# Designing a minibinder for an Ead/Ea22-like protein

The target is an Ead/Ea22-like family protein from Enterobacterales, possibly a single domain of it.

Target sequence: MNLTEGQLLFRLQDFHGAEQEALGIGDYEFFQESADIANALRELLQARRTIEELTAVVGQRNGECVRLHSLLDAAEKRIAELEARTVVVKQFDDFQIVHYGATEDYAKGYIDCQSNYNKAIYAAGIKVKGE

The binder is a 94-residue minibinder that meets the target with two helices.

Starting design: HKSKEEIKKEMLRKRLERQKKTLIRLISNFSFDLGDLIEQLEENIEELEKAGGADKAVLEEEQKHIIRRIKQTKASLDDNSAMLKTTIKKLKAL

Structure prediction before any mutation:
């Protein structure tokens, strides 16, 4: 069960006031007890402040880690996209020429069709590899 | 010449008046802090509306921190307010 900062600050200042009261009436035992409690409350408040600062730092670091992973994922996707464009054009060129060049008329039609696909791919802004 | 009972009662009244003064100051301070935190939250929300993709993660962690601080500050304000009401009742009973 956690005391609030308001409760801790109130009690700290109340026991500090009790220190002054004890000095005013010469009650040494009351003074010593009040001072010890006030000191313990100061230490607790400082420890809580440190915990809050560290919690904030952890949160900031977590956010930065998520950000960096997102940027890395985006970069990997872009690389894969570029590689896929190159592979598709290369596979089409190699596979069709080797497997379907049985007649001169068929081979000519295949080459013309591939040229038209490459032109359309280039017009769409996709880079053709293997020229 | 005051009796022992009158001296004890006067000391209690002085202690309660000091506590009342302290609680009023703490309530004022926490109320100001709460207003500042709400302003920070509004600014964070505006930044989040503008942020793209990856930048949102940092702002979302900042938002969690601000909201946690708001809840803590409100809890302190509520506790000190309840303490003030009790202190005022005790002073009226003297």
């Amino acid at each position: 069960m956690n005391l609030t900062e308001g409760q801790l600050l109130f009690r700290l200042q109340d026991f500090h006031g009790a220190e002054q009261e004890a000095l005013g009436i010469g009650d040494y035992e009351f003074f010593q007890e009040s001072a010890d409690i006030a000191n313990a409350l100061r230490e607790l408040l400082q420890a809580r402040r440190t915990i809050e600062e560290l919690t904030a730092v952890v949160g900031q670091r977590n956010g930065e880690c998520v950000r960096l992973h997102s940027l890395l994922d985006a970069a990997e996707k872009r690389i894969a996209e570029l590689e896929a464009r190159t592979v598709v054009v290369k596979q089409f060129d190699d596979f069709q020429i080797v497997h379907y060049g049985a007649t001169e008329d068929y081979a000519k039609g295949y080459i013309d069709c591939q040229s038209n696909y490459n032109k359309a791919i280039y017009a769409a802004g996709i880079k053709v590899k293997g020229e | 010449h005051k009796s022992k009972e009158e001296i004890k009662k006067e000391m209690l009244r002085k202690r309660l008046e000091r506590q009342k003064k302290t609680l009023i100051r703490l309530i004022s301070n926490f109320s100001f802090d709460l207003g500042d935190l709400i302003e920070q939250l509004e600014e964070n929300i505006e930044e989040l509306e503008k942020a793209g993709g990856a930048d949102k993660a940092v702002l979302e962690e900042e938002q969690k921190h601000i909201i946690r601080r708001i809840k803590q500050t409100k809890a302190s304000l509520d506790d000190n307010s309840a303490m003030l009401k009790t202190t005022i009742k005790k002073l009226k009973a003297l």

The site is almost entirely helical and covers two stretches of the target, T4 to E21 and E52 to L71. Both mix charged side chains with hydrophobic ones and glycines. Every structure and binding outcome here comes from computation, not experiment.

Each step makes one or more substitutions in the reference, the best binder so far, and is compared with it.

## Helix 1 beside target F10 and Q13

Step 1. Is predicted binding preserved, improved or reduced following T22->N, L23->A and A93->G?

Result: Greatly reduced. In the reference, binder T22 rests against target Q13 and binder L23 against target F10, while position 93 makes no lasting contact. The variant cannot be placed reliably on the target. Alanine offers an aromatic ring much less surface than leucine, making L23->A a plausible cause, though it is not tested alone.

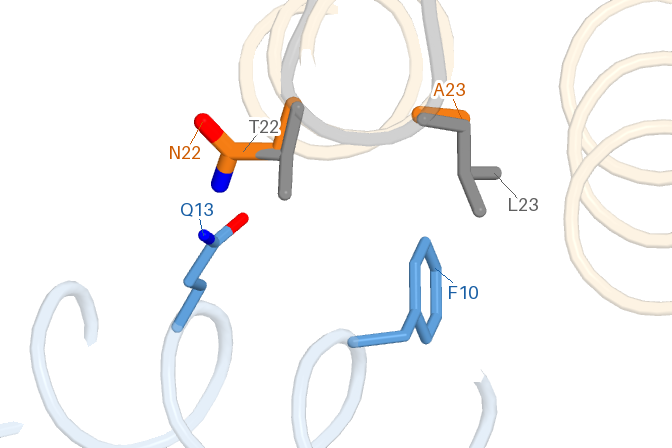
T22->N and L23->A beside target F10 and Q13, with old side chains in gray, new ones in orange and target residues in blue. In every panel, a dashed line is a polar contact in that particular model; only those that persist from model to model count as bonds in the text.

Step 2. With T22->N, E62->K and I67->E, is the binder expected to hold onto the target as well as before?

Result: Yes, and far better in the prediction. Binder N22 only grazes target Q13, and binder positions 62 and 67 make no steady contact before or after. Elsewhere, binder L26 gains target Q13 and binder F30 gains target L9, while binder A54 loses target R67. Helix 1 may be seated better, but no single substitution can take the credit. All three enter the reference, and N22 alone is unlikely to explain step 1.

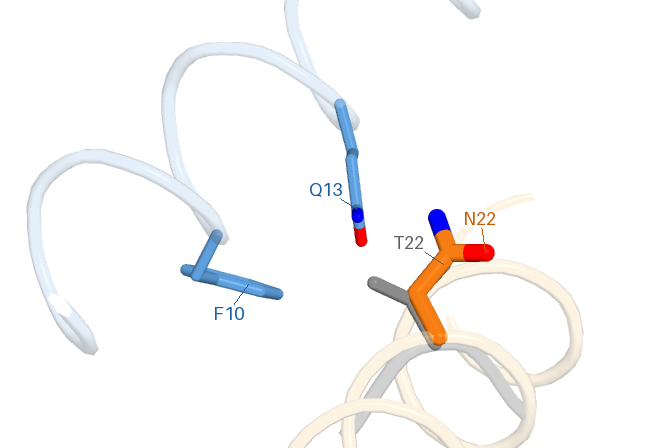
T22->N beside target F10 and Q13.

## Along helix 2 and its neighbors

Step 3. E61->Y is predicted to impair recognition of the target. True?

Result: Not true; modelled recognition stays about steady. Binder E61 lies against target G59. The tyrosine ring covers that glycine plus target N62 and G63, and binder A54 regains target R67. The extra contact brings no clear benefit, so the reference keeps E61.

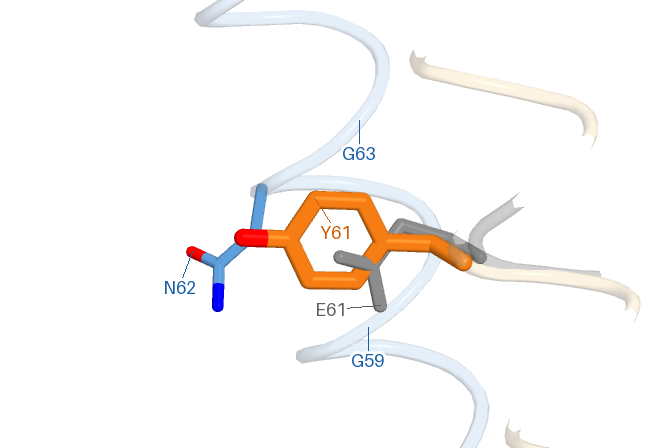
E61->Y beside target G59, N62 and G63.

Step 4. For predicted binding, does N80->Y help, hurt or stay neutral?

Result: It hurts greatly. Like the asparagine, binder Y80 touches target G6 and hydrogen-bonds to its backbone. However, binder F30 loses target E5 and G6, and binder R15 moves its salt bridge from target E21 to D14, although binder A54 regains target R67. A glycine lets a partner helix approach closely, and the bulky ring may disturb that fit. N80 stays.

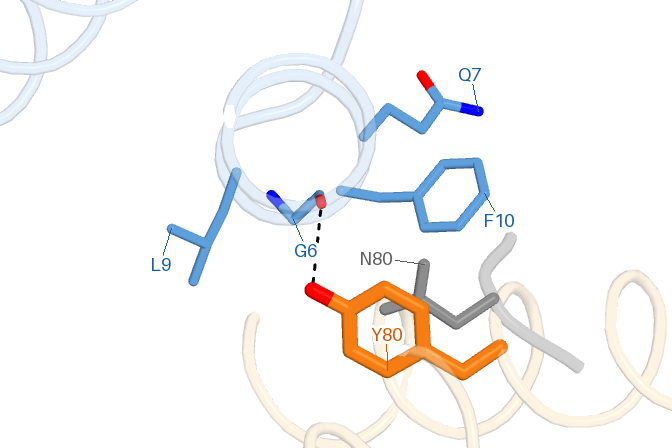
N80->Y beside target G6, Q7, L9 and F10.

Step 5. Does A57->S preserve, improve or reduce computed binding?

Result: It roughly preserves it. Binder A57 sits against target G63 and V66. Serine keeps the V66 contact and hydrogen-bonds to the G63 backbone. Either small side chain seems to fit, and the new bond may merely repay the cost of taking a hydroxyl out of water. The reference is unchanged.

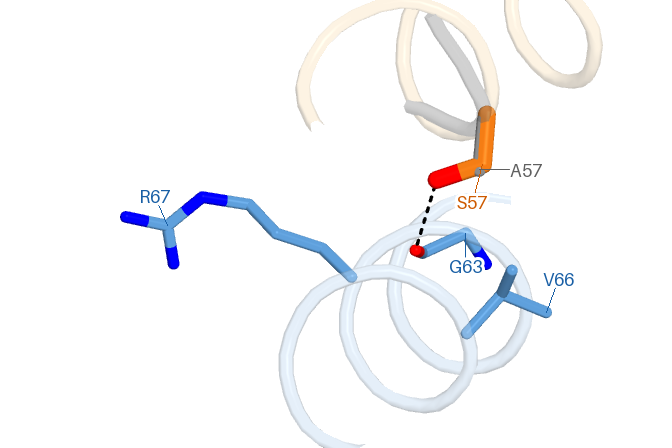
A57->S beside target G63, V66 and R67.

Step 6. Does the variant with Q19->Y, Q72->L and D79->Q still hold the target as well in the model?

Result: No, its predicted hold is far poorer, with no dependable bound arrangement. In the reference, binder Q19 lies against target F10 and D14 and hydrogen-bonds to D14. Binder D79 hydrogen-bonds to target T4 and touches T4 and Q7, while binder Q72 just brushes target E52. Disturbing well-matched polar contacts on both helices may be the trouble, but their shares cannot be separated. None of the substitutions is kept.

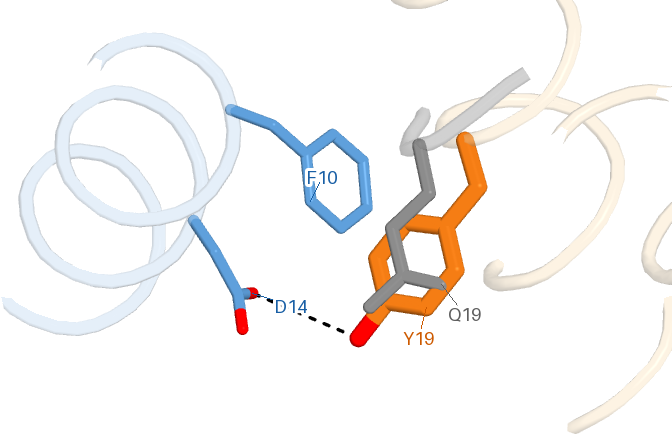
Q19->Y beside target F10 and D14.

## Around target E52 and A56

Step 7. Is it true that H65->T would impair modelled recognition?

Result: Not true; recognition is predicted to improve. Histidine and threonine both contact target A56, so the difference appears nearby: binder R68 gains contact with target T55, and binder R69 forms a salt bridge with target E52. The smaller threonine may give these arginines room to settle against the target. T65 joins the reference.

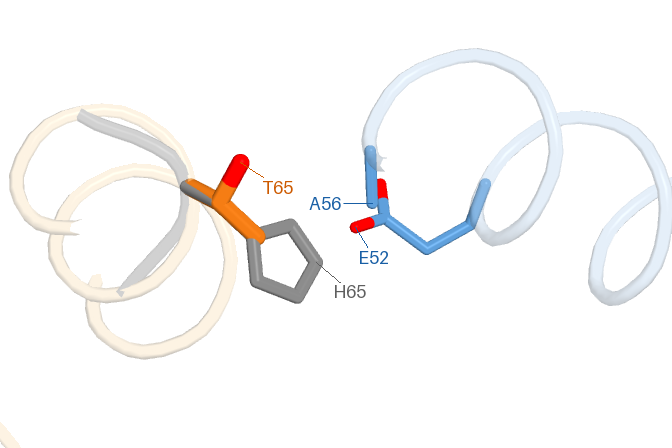
H65->T beside target E52 and A56.

Step 8. How does R68->N rate in the prediction: helpful, harmful or neutral?

Result: Harmful. Binder R68 forms a salt bridge with target E52 and lies along target T55. Asparagine keeps neither contact, presumably because it is short and uncharged, and binder R69 also stops packing against target E52. The reference retains R68.

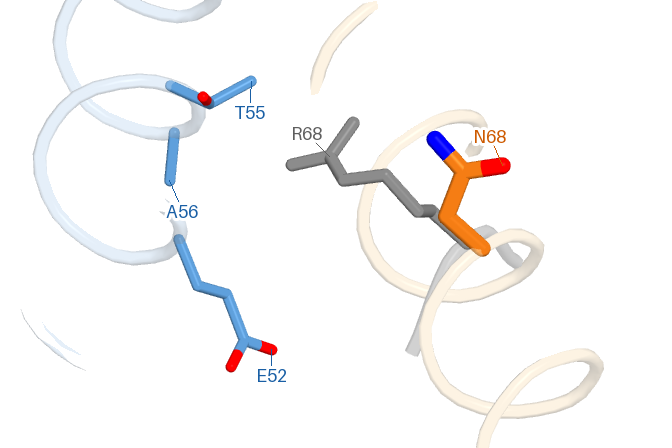
R68->N beside target E52, T55 and A56.

## Target L71 and the polar contacts

Step 9. Following A54->P, is expected binding preserved, improved or reduced?

Result: About preserved. Binder A54 touches target L71, and so does proline, another compact nonpolar residue. Proline often disrupts helices, but this position appears to tolerate it. With no clear gain, A54 remains.

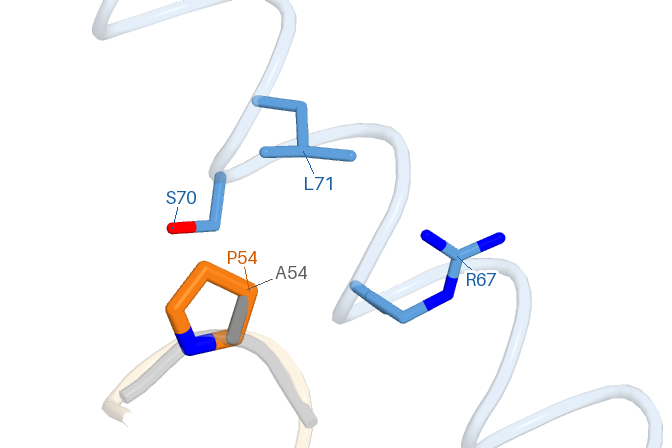
A54->P beside target R67, S70 and L71.

Step 10. Is a binder carrying L23->V, A54->V and R68->M predicted to hold on as well as the reference?

Result: No, far less well, and the model finds no trustworthy placement for it. The original binder residues meet target F10, L71 and the E52/T55 pair, respectively. Valine has less reach than leucine and is less favorable in helices, while methionine cannot form a salt bridge. The changes at binder positions 23 and 68 are suspects in light of steps 1 and 8, but none is isolated. All are dropped.

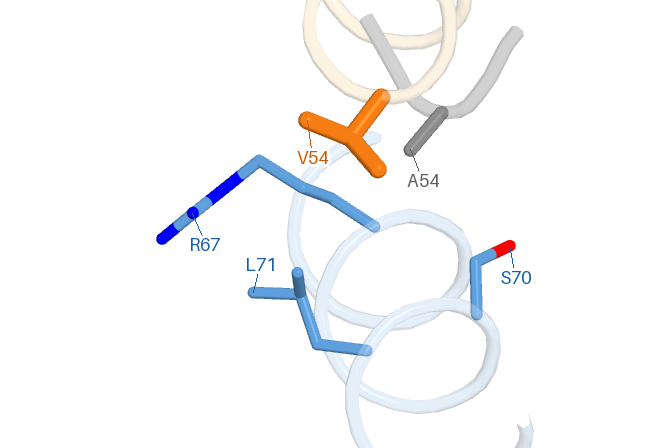
A54->V beside target R67, S70 and L71.

Step 11. Together, R15->Q, A54->Q and R68->L would impair predicted recognition. True?

Result: True, and severely. Binder Q54 still touches target L71. Binder Q15, however, lacks the arginine's salt bridge to target E21 and only skims target D14. Binder L68 loses both E52 and T55 on the target, and binder R69 no longer packs against E52. Removing positive charge opposite two acidic patches is the likeliest explanation. The reference stands.

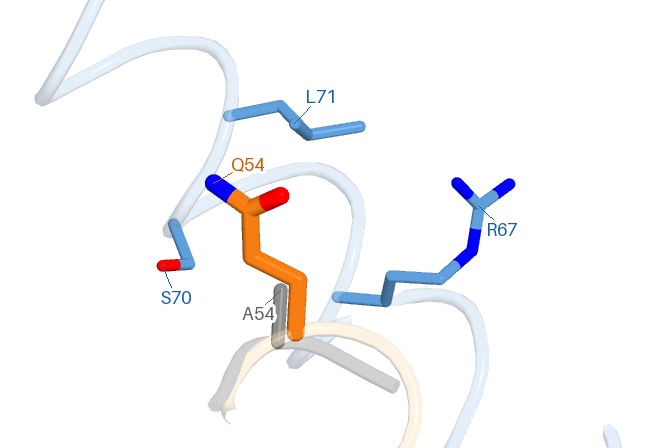
A54->Q beside target R67, S70 and L71.

Step 12. Are R15->Q, N22->G and D79->E together computed to help, hurt or be neutral?

Result: They hurt. Binder position 15 again loses target E21, while binder G22, like the asparagine, hardly meets target Q13. Binder E79 keeps target Q7 but loses T4 and its hydrogen bond, suggesting that length matters even when charge is conserved. Binder L26 also loses target Q13, and binder N80 its bond to the target G6 backbone. Any of the three could contribute, and none is carried forward.

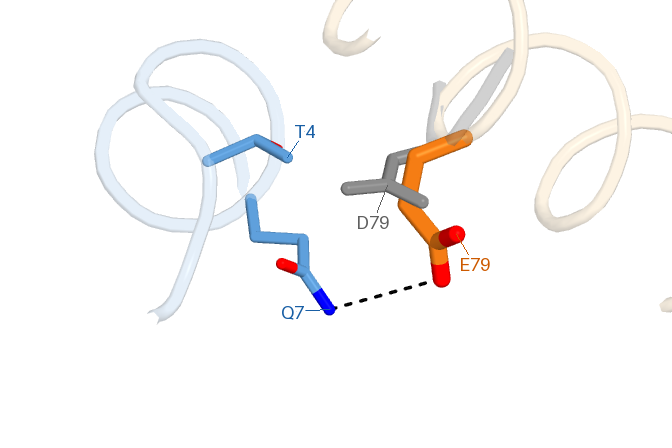
D79->E beside target T4 and Q7.

## From target E5 to E21

Step 13. Is modelled binding preserved, improved or reduced by N80->R?

Result: Sharply reduced. Binder N80 fits against target G6 and hydrogen-bonds to its backbone, whereas the arginine variant has no reliable bound position. Arginine and tyrosine differ in chemistry but are both much larger than asparagine, which points to limited room here. N80 is retained.

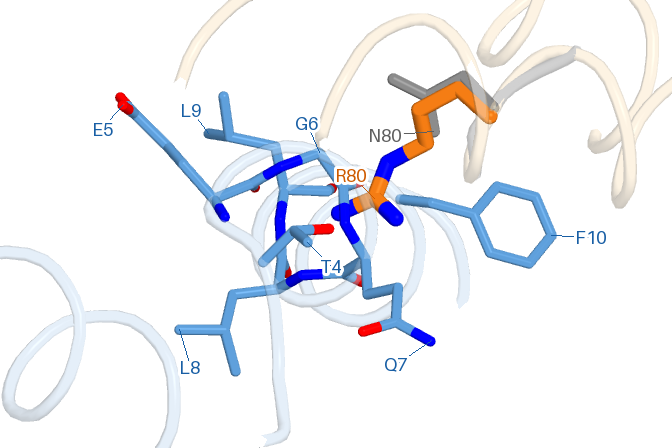
N80->R, with the variant laid onto the earlier design's pose, beside target T4 through F10.

Step 14. Does the L23->W variant keep its predicted hold on the target?

Result: No, it is expected to hold far less well. Tryptophan still meets target F10, and binder R25 gains a hydrogen bond to target Q13. But binder R18 stops packing on target G17, binder Q19 stops packing on target D14, and binder N80 loses its bond to the target G6 backbone. The large ring probably shifts the surrounding interface. L23 stays.

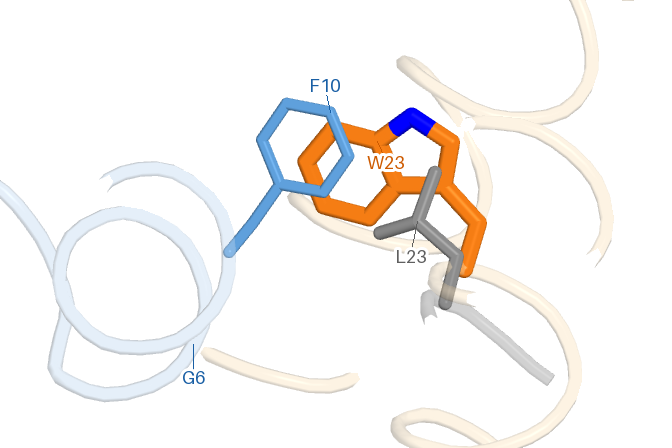
L23->W beside target G6 and F10.

Step 15. Computed recognition would suffer from R18->Y, R69->K and S76->T. True?

Result: True, by a large margin, and the complex cannot be modelled with confidence. In the reference, binder R18 forms salt bridges with target D14 and E21 and touches G17. Binder R69 pairs with target E52 and E53, and binder S76 hydrogen-bonds to the target G6 backbone. Tyrosine removes a charge, lysine has fewer hydrogen-bond donors, and threonine adds bulk near the glycine. Which matters most is unresolved, and all are set aside.

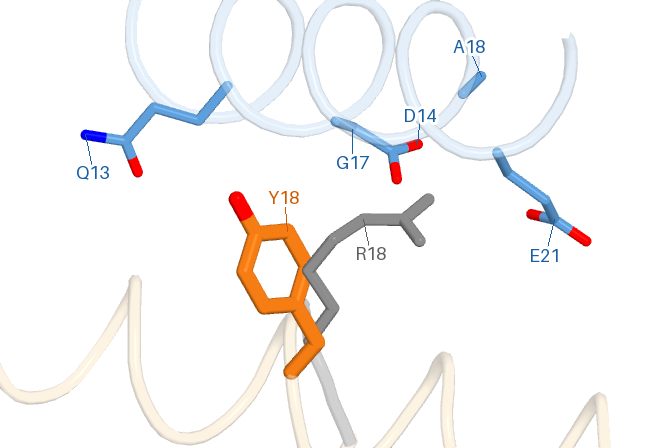
R18->Y beside target Q13, D14, G17, A18 and E21.

Step 16. In the model, is F30->L helpful, harmful or neutral?

Result: Harmful. Binder F30 spreads over target E5, G6 and L9. Leucine makes no lasting contact, and binder N80 loses its hydrogen bond to the target G6 backbone. This patch seems to need the ring's reach and flat face as well as its hydrophobicity. F30 is kept.

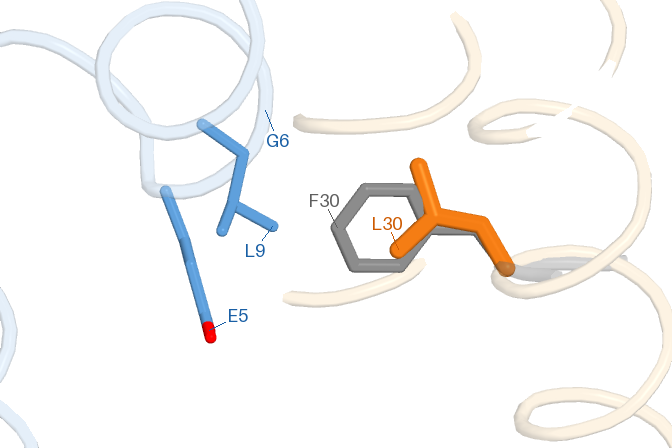
F30->L beside target E5, G6 and L9.

## The resulting design

The best design comes from step 7 and carries T22->N, E62->K, H65->T and I67->E. Its modelled interface is confident, and it is predicted to bind far better than the starting design.

Final sequence: HKSKEEIKKEMLRKRLERQKKNLIRLISNFSFDLGDLIEQLEENIEELEKAGGADKAVLEEKQKTIERRIKQTKASLDDNSAMLKTTIKKLKAL

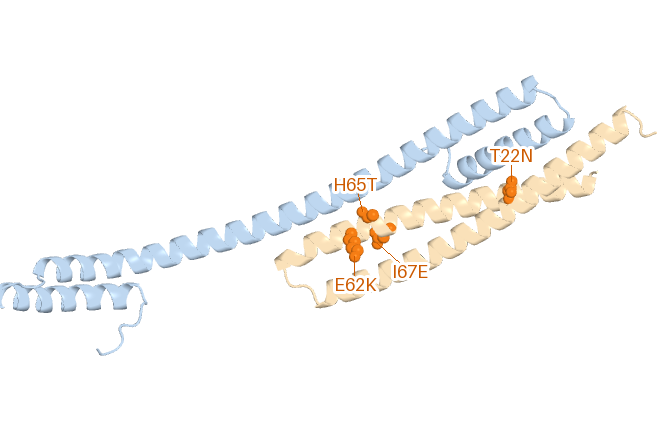
The whole final complex, with the target pale blue, the binder pale orange and side chains that differ from the start as orange spheres.

## What this target wants

The predictions favor closely fitted hydrophobic side chains on helix 1: binder L23 against target F10, binder L26 across target L9, F10 and Q13, and aromatic binder F30 over target E5, G6 and L9. Beside target G6, they favor a compact hydrogen-bonding residue, binder N80.

Positive charge suits the acidic patches. Binder R68 faces target E52, and its value is supported by a single substitution. Binder R15 and R18 near target E21 and D14, and binder R69 near target E52 and E53, are supported only by grouped substitutions. The same caution applies to the hydrogen bonds from binder Q19, S76 and D79 to target D14, G6 and T4, respectively.

At binder position 65, threonine is favored over histidine, while positions 54, 57 and 61 tolerate some variation without clear gain. The predictions argue against extra bulk at binder positions 23 and 80, a smaller side chain at 30, and loss of the positive charge at 68.